# Side-chain requirements of a minibinder against leucine-responsive regulatory protein

A surface built from both helix and strand poses a mixed chemical problem: its nonpolar side chains offer area to bury, while its exposed backbone groups need new hydrogen-bond partners wherever water is displaced. The site considered here, on leucine-responsive regulatory protein, is of this kind, and the binder is a 64-residue miniprotein with two helices. All complexes described are computed models, and the binding outcomes drawn from them are predictions, not measurements.

Target sequence: MARLVSTDLDRIDKAILRELQRDGRIANVELSRRVGLSATPCLERVKRLEKNGYIKGYSAKVAPEKLDAALLVFVEIRLTRTSPDVFDDFKKSVIDLPQVLECHLVSGDFDYLVKARVADMAAYRNLLGETLLTLPGVSGSRTYVVMEEVKESSEIQILG

Starting binder sequence: SKEQEIKDRIKYLKLMIRTLKEGPEFAMWEGELQGRDPEEEKKIFLRNGNYMLKKYKRELKELQ

Backbone model:
Amino acid sequence: MARLVSTDLDRIDKAILRELQRDGRIANVELSRRVGLSATPCLERVKRLEKNGYIKGYSAKVAPEKLDAALLVFVEIRLTRTSPDVFDDFKKSVIDLPQVLECHLVSGDFDYLVKARVADMAAYRNLLGETLLTLPGVSGSRTYVVMEEVKESSEIQILG
Amino acid sequence: SKEQEIKDRIKYLKLMIRTLKEGPEFAMWEGELQGRDPEEEKKIFLRNGNYMLKKYKRELKELQ
Repeated sequence: MARLVSTDLDRIDKAILRELQRDGRIANVELSRRVGLSATPCLERVKRLEKNGYIKGYSAKVAPEKLDAALLVFVEIRLTRTSPDVFDDFKKSVIDLPQVLECHLVSGDFDYLVKARVADMAAYRNLLGETLLTLPGVSGSRTYVVMEEVKESSEIQILG
Repeated sequence: SKEQEIKDRIKYLKLMIRTLKEGPEFAMWEGELQGRDPEEEKKIFLRNGNYMLKKYKRELKELQ
């Protein structure tokens, strides 16, 4: 199967992406200096990377433990297989849950892997029992509470 | 330093175990609801946290 790979990135574009992943608030003057451009061509490259979808956005990284969201959980969700619409109904419902940070259809013996943050176990029990288990088609769950966050990174390795 | 790094890990893990004090009771409830053995779920809930806490404490002693 042929893989669709963009070849429009040069070495400077890749360096820009690396720098912006480390510091999205870097001033354009400093970014340009680091990648070996003057300010105007650097800004033009950043704008092109944004326009072409290589940069999907910028956001702050917050400290969840300081914001009443210290508890990180992963939960396996199983759905019934009795309706062709059940997966779509579940997806529509879970997207609107602010405590849910990620929801992935996965390979394996369950259907969705959900990542959520809440303040404590009482809050999670409410989220699971009152909300997640009541979503369309949900027939089962298994919760994994994170005790130690050994590594968390959103930086994508960029080769070349 | 390595010593300070281990102290930070111990501090954080103690906080998490304390925060999760009601976790074994939650695990019994979910286990019962989902057809799993509630006593086994209760027993294993903090097992990894407690194990790692003991391990880090032992490592700290060896550095002091």

In the starting model, the binder's first helix places F26 and W29 against the target helix bearing R125 and L128. Binder E30, Q34 and R36 meet the target strand around S141, while binder L20 and F45 cover target M121, V145 and M147. Each step edits the best design so far, called the parent, and is judged against it.

## The first helix and the target strand

In step 1, predicted binding by the T19S variant surpasses that of the parent. Neither threonine nor serine at this first-helix position holds a steady contact with the target, so the contacts do not explain the gain. T19S is carried forward.

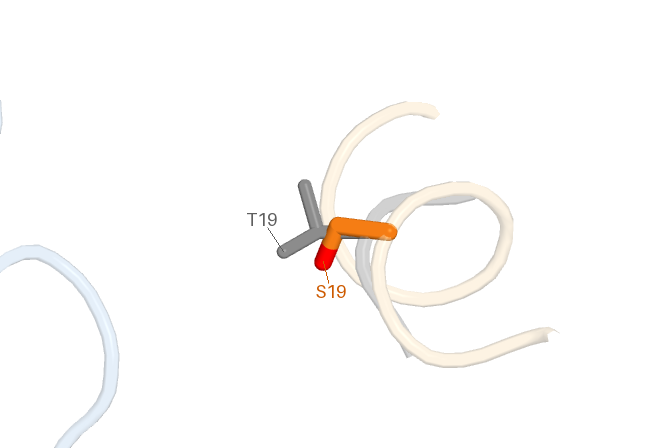
T19S, with the old side chain in gray and the new in orange; target residues, blue in other close-ups, are too distant to be drawn. These views use one predicted model apiece and draw its polar contacts as dashes; the text counts only contacts that most of the models share.

In step 2, the L20Y/E30D variant's modelled grip on the target is looser than before. Binder L20 lies against target M121, V145 and M147, whereas tyrosine retains only M121. The shorter aspartate still hydrogen-bonds to the target strand, but gives up glutamate's contact with L128 and its bond to the T143 side chain. The binder also shifts, and its Q34 leaves target G140 and S141. Either edit could be responsible, and neither is kept.

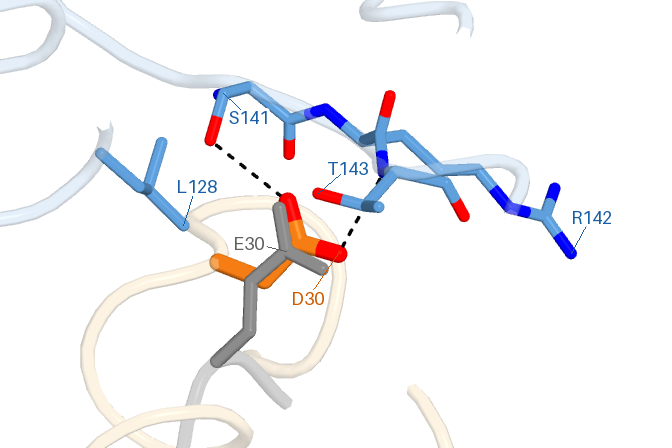
E30D beside target L128, S141, R142 and T143.

Step 3 concerns E30H/F45M, and predicted binding worsens sharply. In the parent, E30 hydrogen-bonds to target S141 and T143, while F45 on the second helix covers target M121, V145 and M147. The variant cannot be placed reliably, so its contacts are unknown. Losing either the carboxylate or the phenyl ring might account for the decline.

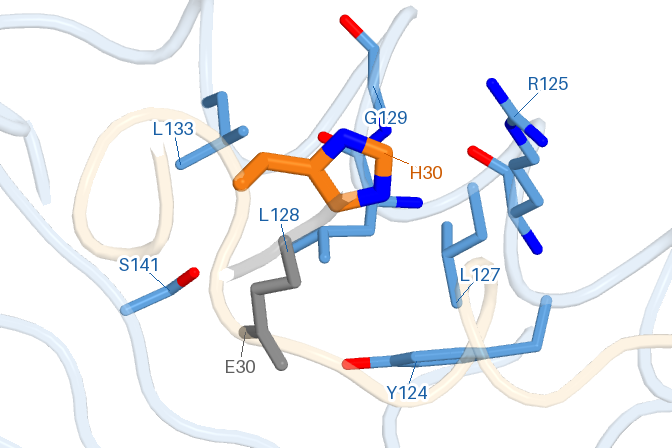
E30H, with the variant laid onto the parent's pose, near target residues including Y124, R125, L128 and S141.

In step 4, computed binding by the F26I/E30L variant trails far behind that of the parent. The ring of binder F26 had nestled among target M121, Y124, R125, L128 and T143. Isoleucine may fill that space poorly, and a leucine side chain cannot make the hydrogen bonds of E30. No dependable pose emerges, and the two effects cannot be separated.

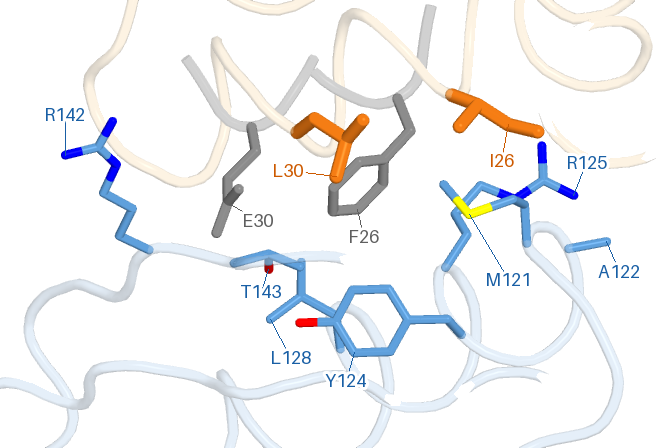
F26I and E30L among target M121, A122, Y124, R125, L128, R142 and T143.

In step 5, the E30Q variant's grip is predicted to be far looser than before. Glutamine preserves the length of glutamate, but removes the charge and turns an acceptor oxygen into a donor group, and this alone leaves the binder's placement uncertain. The likely inference is that target S141 and T143, flanking the positive R142, favor a carboxylate. The earlier aspartate variant hints that reach matters too.

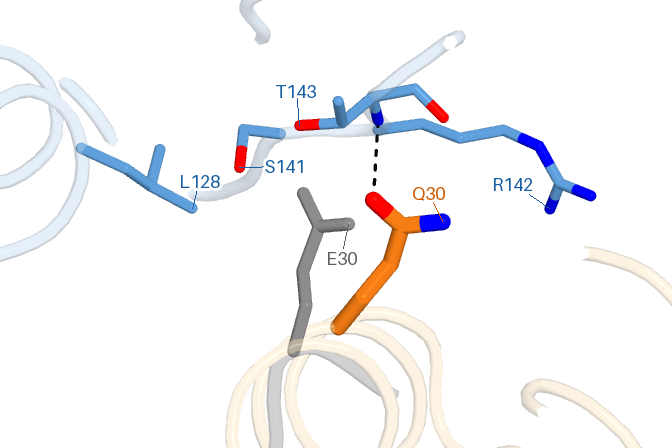
E30Q with target L128, S141, R142 and T143.

Step 6 examines Y12D/E30H, for which modelled binding worsens greatly. Binder Y12 only grazes target M147 and E149 in the parent, whereas E30 is closely engaged with the strand. The variant yields no trustworthy geometry. The result agrees with a need for glutamate at position 30, although a cost from Y12D cannot be excluded.

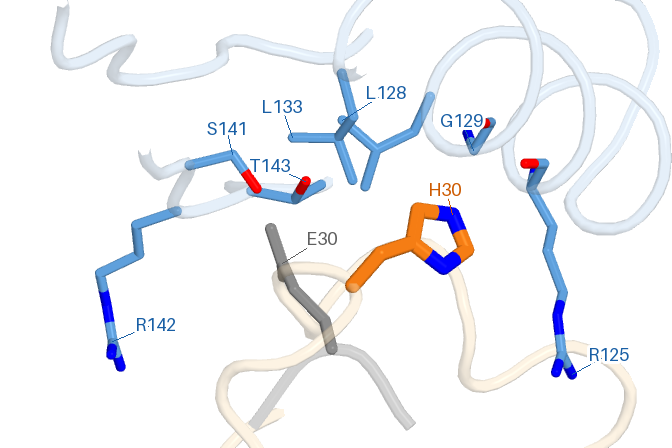
E30H, with the variant superimposed on the parent's pose, near target residues including L128, S141, R142 and T143.

## The periphery and the nonpolar surface

In step 7, predicted binding by the I44G variant resembles that of the parent. This second-helix isoleucine merely brushes target R142, and glycine makes no lasting contact, so there appears to be little at the interface to lose. The edit is not adopted, and the parent still carries T19S alone.

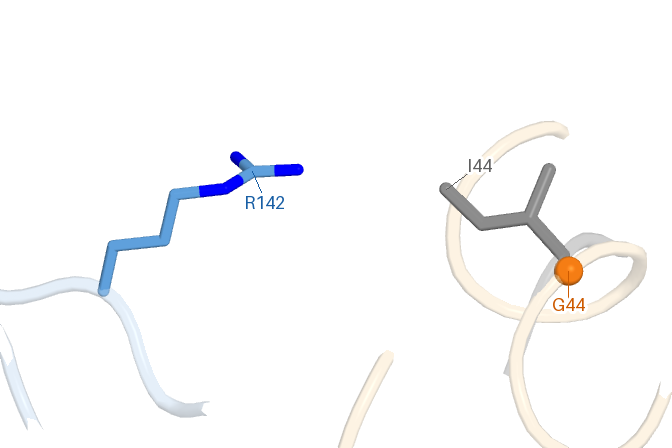
I44G beside target R142.

In step 8, the D8E/L20F variant's computed grip is far tighter than before. Early in the first helix, glutamate reaches target K66, a residue of complementary charge, where aspartate had no steady partner. Binder F20 rests on target M147, without leucine's contacts to M121 and V145. Elsewhere, binder Y12, E22 and M52 gain contacts with target A70, M121 and M147, respectively. In exchange, binder M16 leaves target M147, F45 leaves target M121, and Y56 loses its hydrogen bond to target E148. The benefit may come from this redistributed packing or from the longer acid, and neither edit can be credited alone. Both are carried forward.

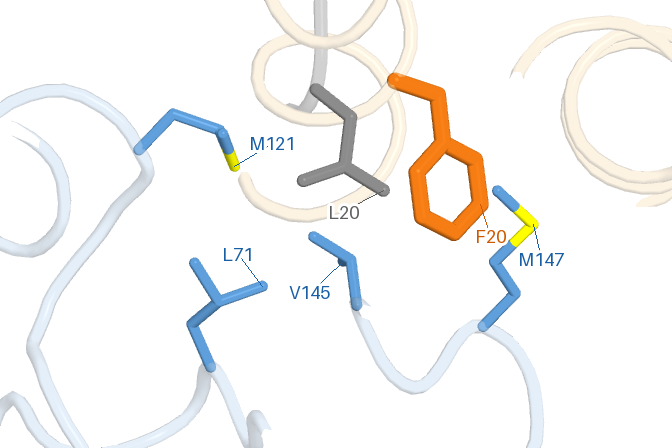
L20F with target L71, M121, V145 and M147.

Step 9 turns to S19Y/W29Y, and predicted binding deteriorates severely. Binder S19 sits just within reach of target L71, D120 and M121, while the indole of W29 spreads over target R125, L128 and G129. Tyrosine may be too bulky for the former position or too small for the latter, but without a reliable model of the variant both ideas remain conjecture.

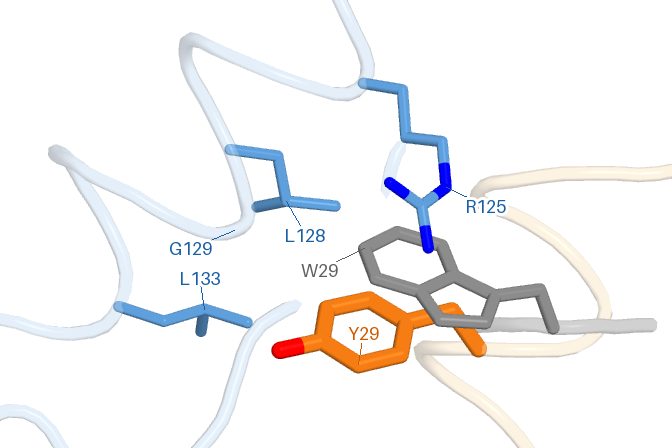
W29Y against target R125, L128, G129 and L133.

In step 10, expected binding by the F20I/Q34N variant falls far short of the parent's. The edits remove the ring that lies on target M147 and shorten the amide side chain that hydrogen-bonds to the backbone of target S141. The resulting complex is too uncertain to show which interaction suffers.

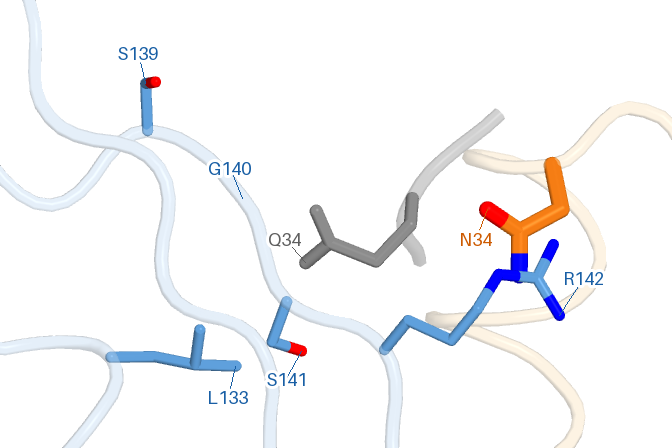
Q34N, with the variant laid onto the parent's pose, near target L133, S139, G140, S141 and R142.

In step 11, the F26V/W29R variant's modelled hold is much weaker than before. Both aromatic residues covering target R125 and L128 are replaced, and no well-defined pose remains. Valine offers less surface than phenylalanine, and arginine would bring positive charge near target R125. Either could plausibly disrupt this patch.

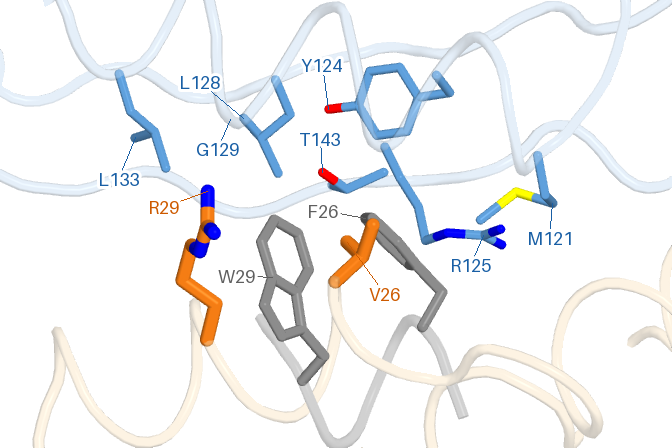
F26V and W29R among target M121, Y124, R125, L128, G129, L133 and T143.

## The end of the first helix and the loop

Step 12 isolates Q34N, and predicted binding worsens markedly. Glutamine lies against target G140 and bonds to the S141 backbone, whereas asparagine only skims target R78, S141 and R142. The binder moves, gaining contacts through Y12, M16 and S19, but its Y12, F20 and E22 part from target A70, M147 and M121, respectively. Since the amide is conserved, reach appears to be what matters. This edit could by itself account for step 10, which leaves the effect of F20I unresolved.

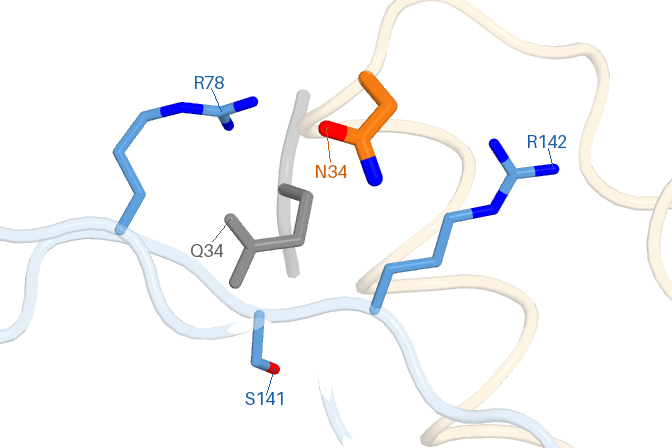
Q34N, with the parent laid onto the new pose, beside target R78, S141 and R142.

In step 13, computed binding by the F20Y/R36I variant lags far behind that of the parent. In the binder's loop, isoleucine still touches target R142 but lacks arginine's hydrogen bond to the S141 backbone. Binder Y20 meets target M121 instead of M147. In the altered pose, binder M16 and S19 gain packing, while F26 and W29 lose target R125. The cost cannot be divided between the edits.

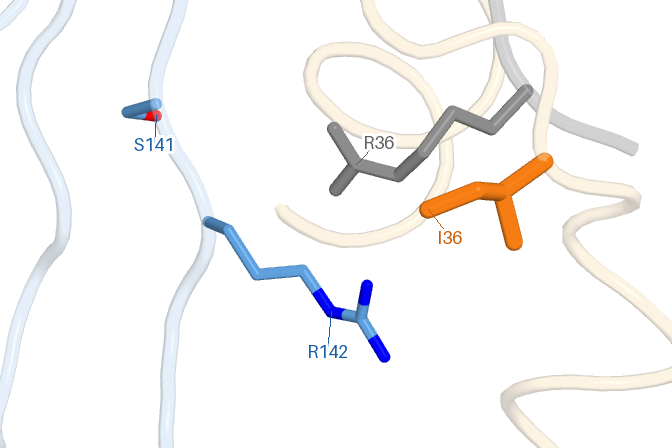
R36I beside target S141 and R142.

In step 14, the R36L variant's predicted grip is far looser than before. Leucine makes no bond to target S141 and scarcely reaches R142. The binder again shifts, forming a salt bridge from its R9 to target E148 but pulling F20 off target M147. Although binder R36 sits near the like charge of target R142, both nonpolar replacements suggest that its backbone hydrogen bond is worth more than relief from that repulsion.

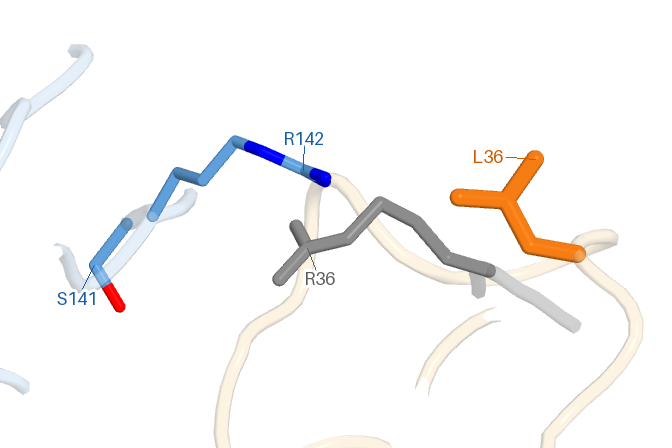
R36L beside target S141 and R142.

## The flanks of the two helices

Step 15 concerns E22R/N48I, for which modelled binding declines steeply. In the parent, E22 on the first helix leans on target M121, and N48 on the second lightly touches target M147. The variant has no credible placement. Charge reversal or the loss of a polar group may contribute, but these modest contacts do not explain so large an effect.

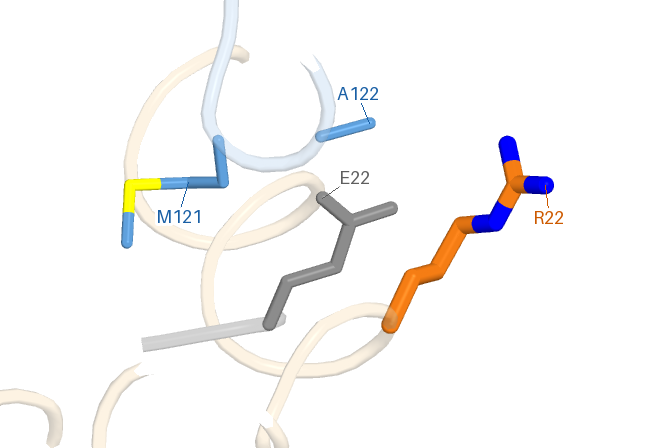
E22R near target M121 and A122.

In step 16, predicted binding by the K21E/G31A variant exceeds that of the parent. Neither first-helix position has a steady target contact before or after, although binder L15 now meets target A70. The effect is probably indirect: alanine favors a helix more than glycine does, and the charge reversal may improve the binder's electrostatics. The contributions are not separated, and both edits are carried forward.

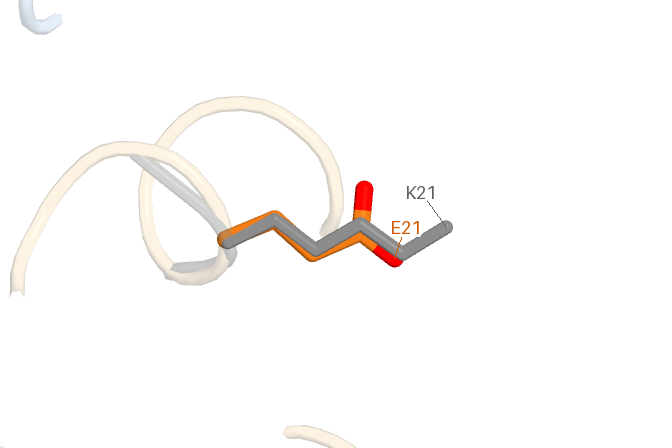
K21E, with no target residue near enough to be drawn.

In step 17, the F20Y/E41W variant's expected grip is looser than before. Tyrosine stays on target M147 and adds a hydrogen bond to its backbone. On the second helix, tryptophan trades the salt bridge between binder E41 and target R142 for simple packing. Binder S19 and Q34 gain hydrogen bonds, but R36 loses its bond to target S141, and binder E8 and L15 leave target K66 and A70. These losses may outweigh the additions, though neither edit is isolated. The parent is retained.

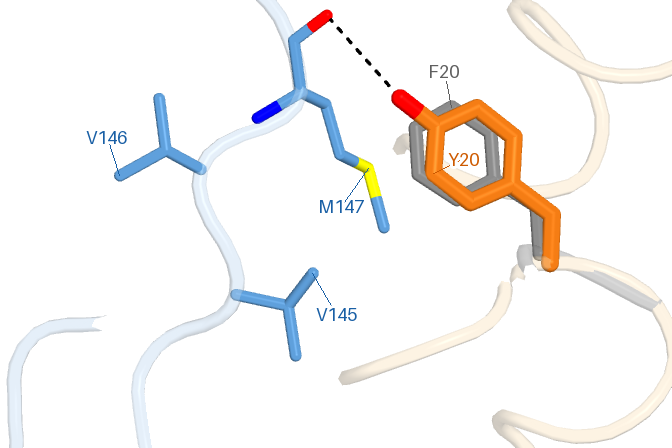
F20Y beside target V145, V146 and M147.

## The interface as a whole

The best design overall is that of step 16, which carries D8E/T19S/L20F/K21E/G31A. It is predicted to bind far better than the starting design, and its interface is modelled with confidence.

Final binder sequence: SKEQEIKERIKYLKLMIRSFEEGPEFAMWEAELQGRDPEEEKKIFLRNGNYMLKKYKRELKELQ

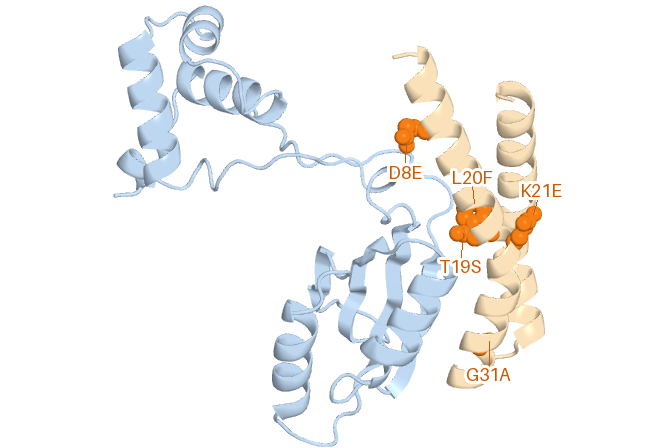
The final complex, with the target in pale blue, the binder in pale orange, and side chains that differ from the start as orange spheres.

Along the target strand from G140 to T143, the predictions favor long polar side chains on the binder: glutamate at 30, glutamine at 34 and arginine at 36. Each hydrogen-bonds to the target backbone, and each is supported by an edit made alone. Binder E41 adds a salt bridge to target R142, on less direct evidence.

Over the nonpolar surface, the favored design sets binder F26 and W29 against the target helix around L128, and binder F20 and F45 against target M147. It also has glutamate at 8, facing target K66, and E21 and A31 away from direct contact. All of these preferences rest on paired edits, whereas serine at 19 is favored over threonine on its own.

The predictions argue against neutralizing binder E30, shortening Q34 or making R36 aliphatic, and more tentatively against shrinking the aromatic residues or placing tyrosine at 20. In these models, the target favors aromatic cover for its nonpolar patches, together with polar groups of suitable length and charge to meet its exposed strand.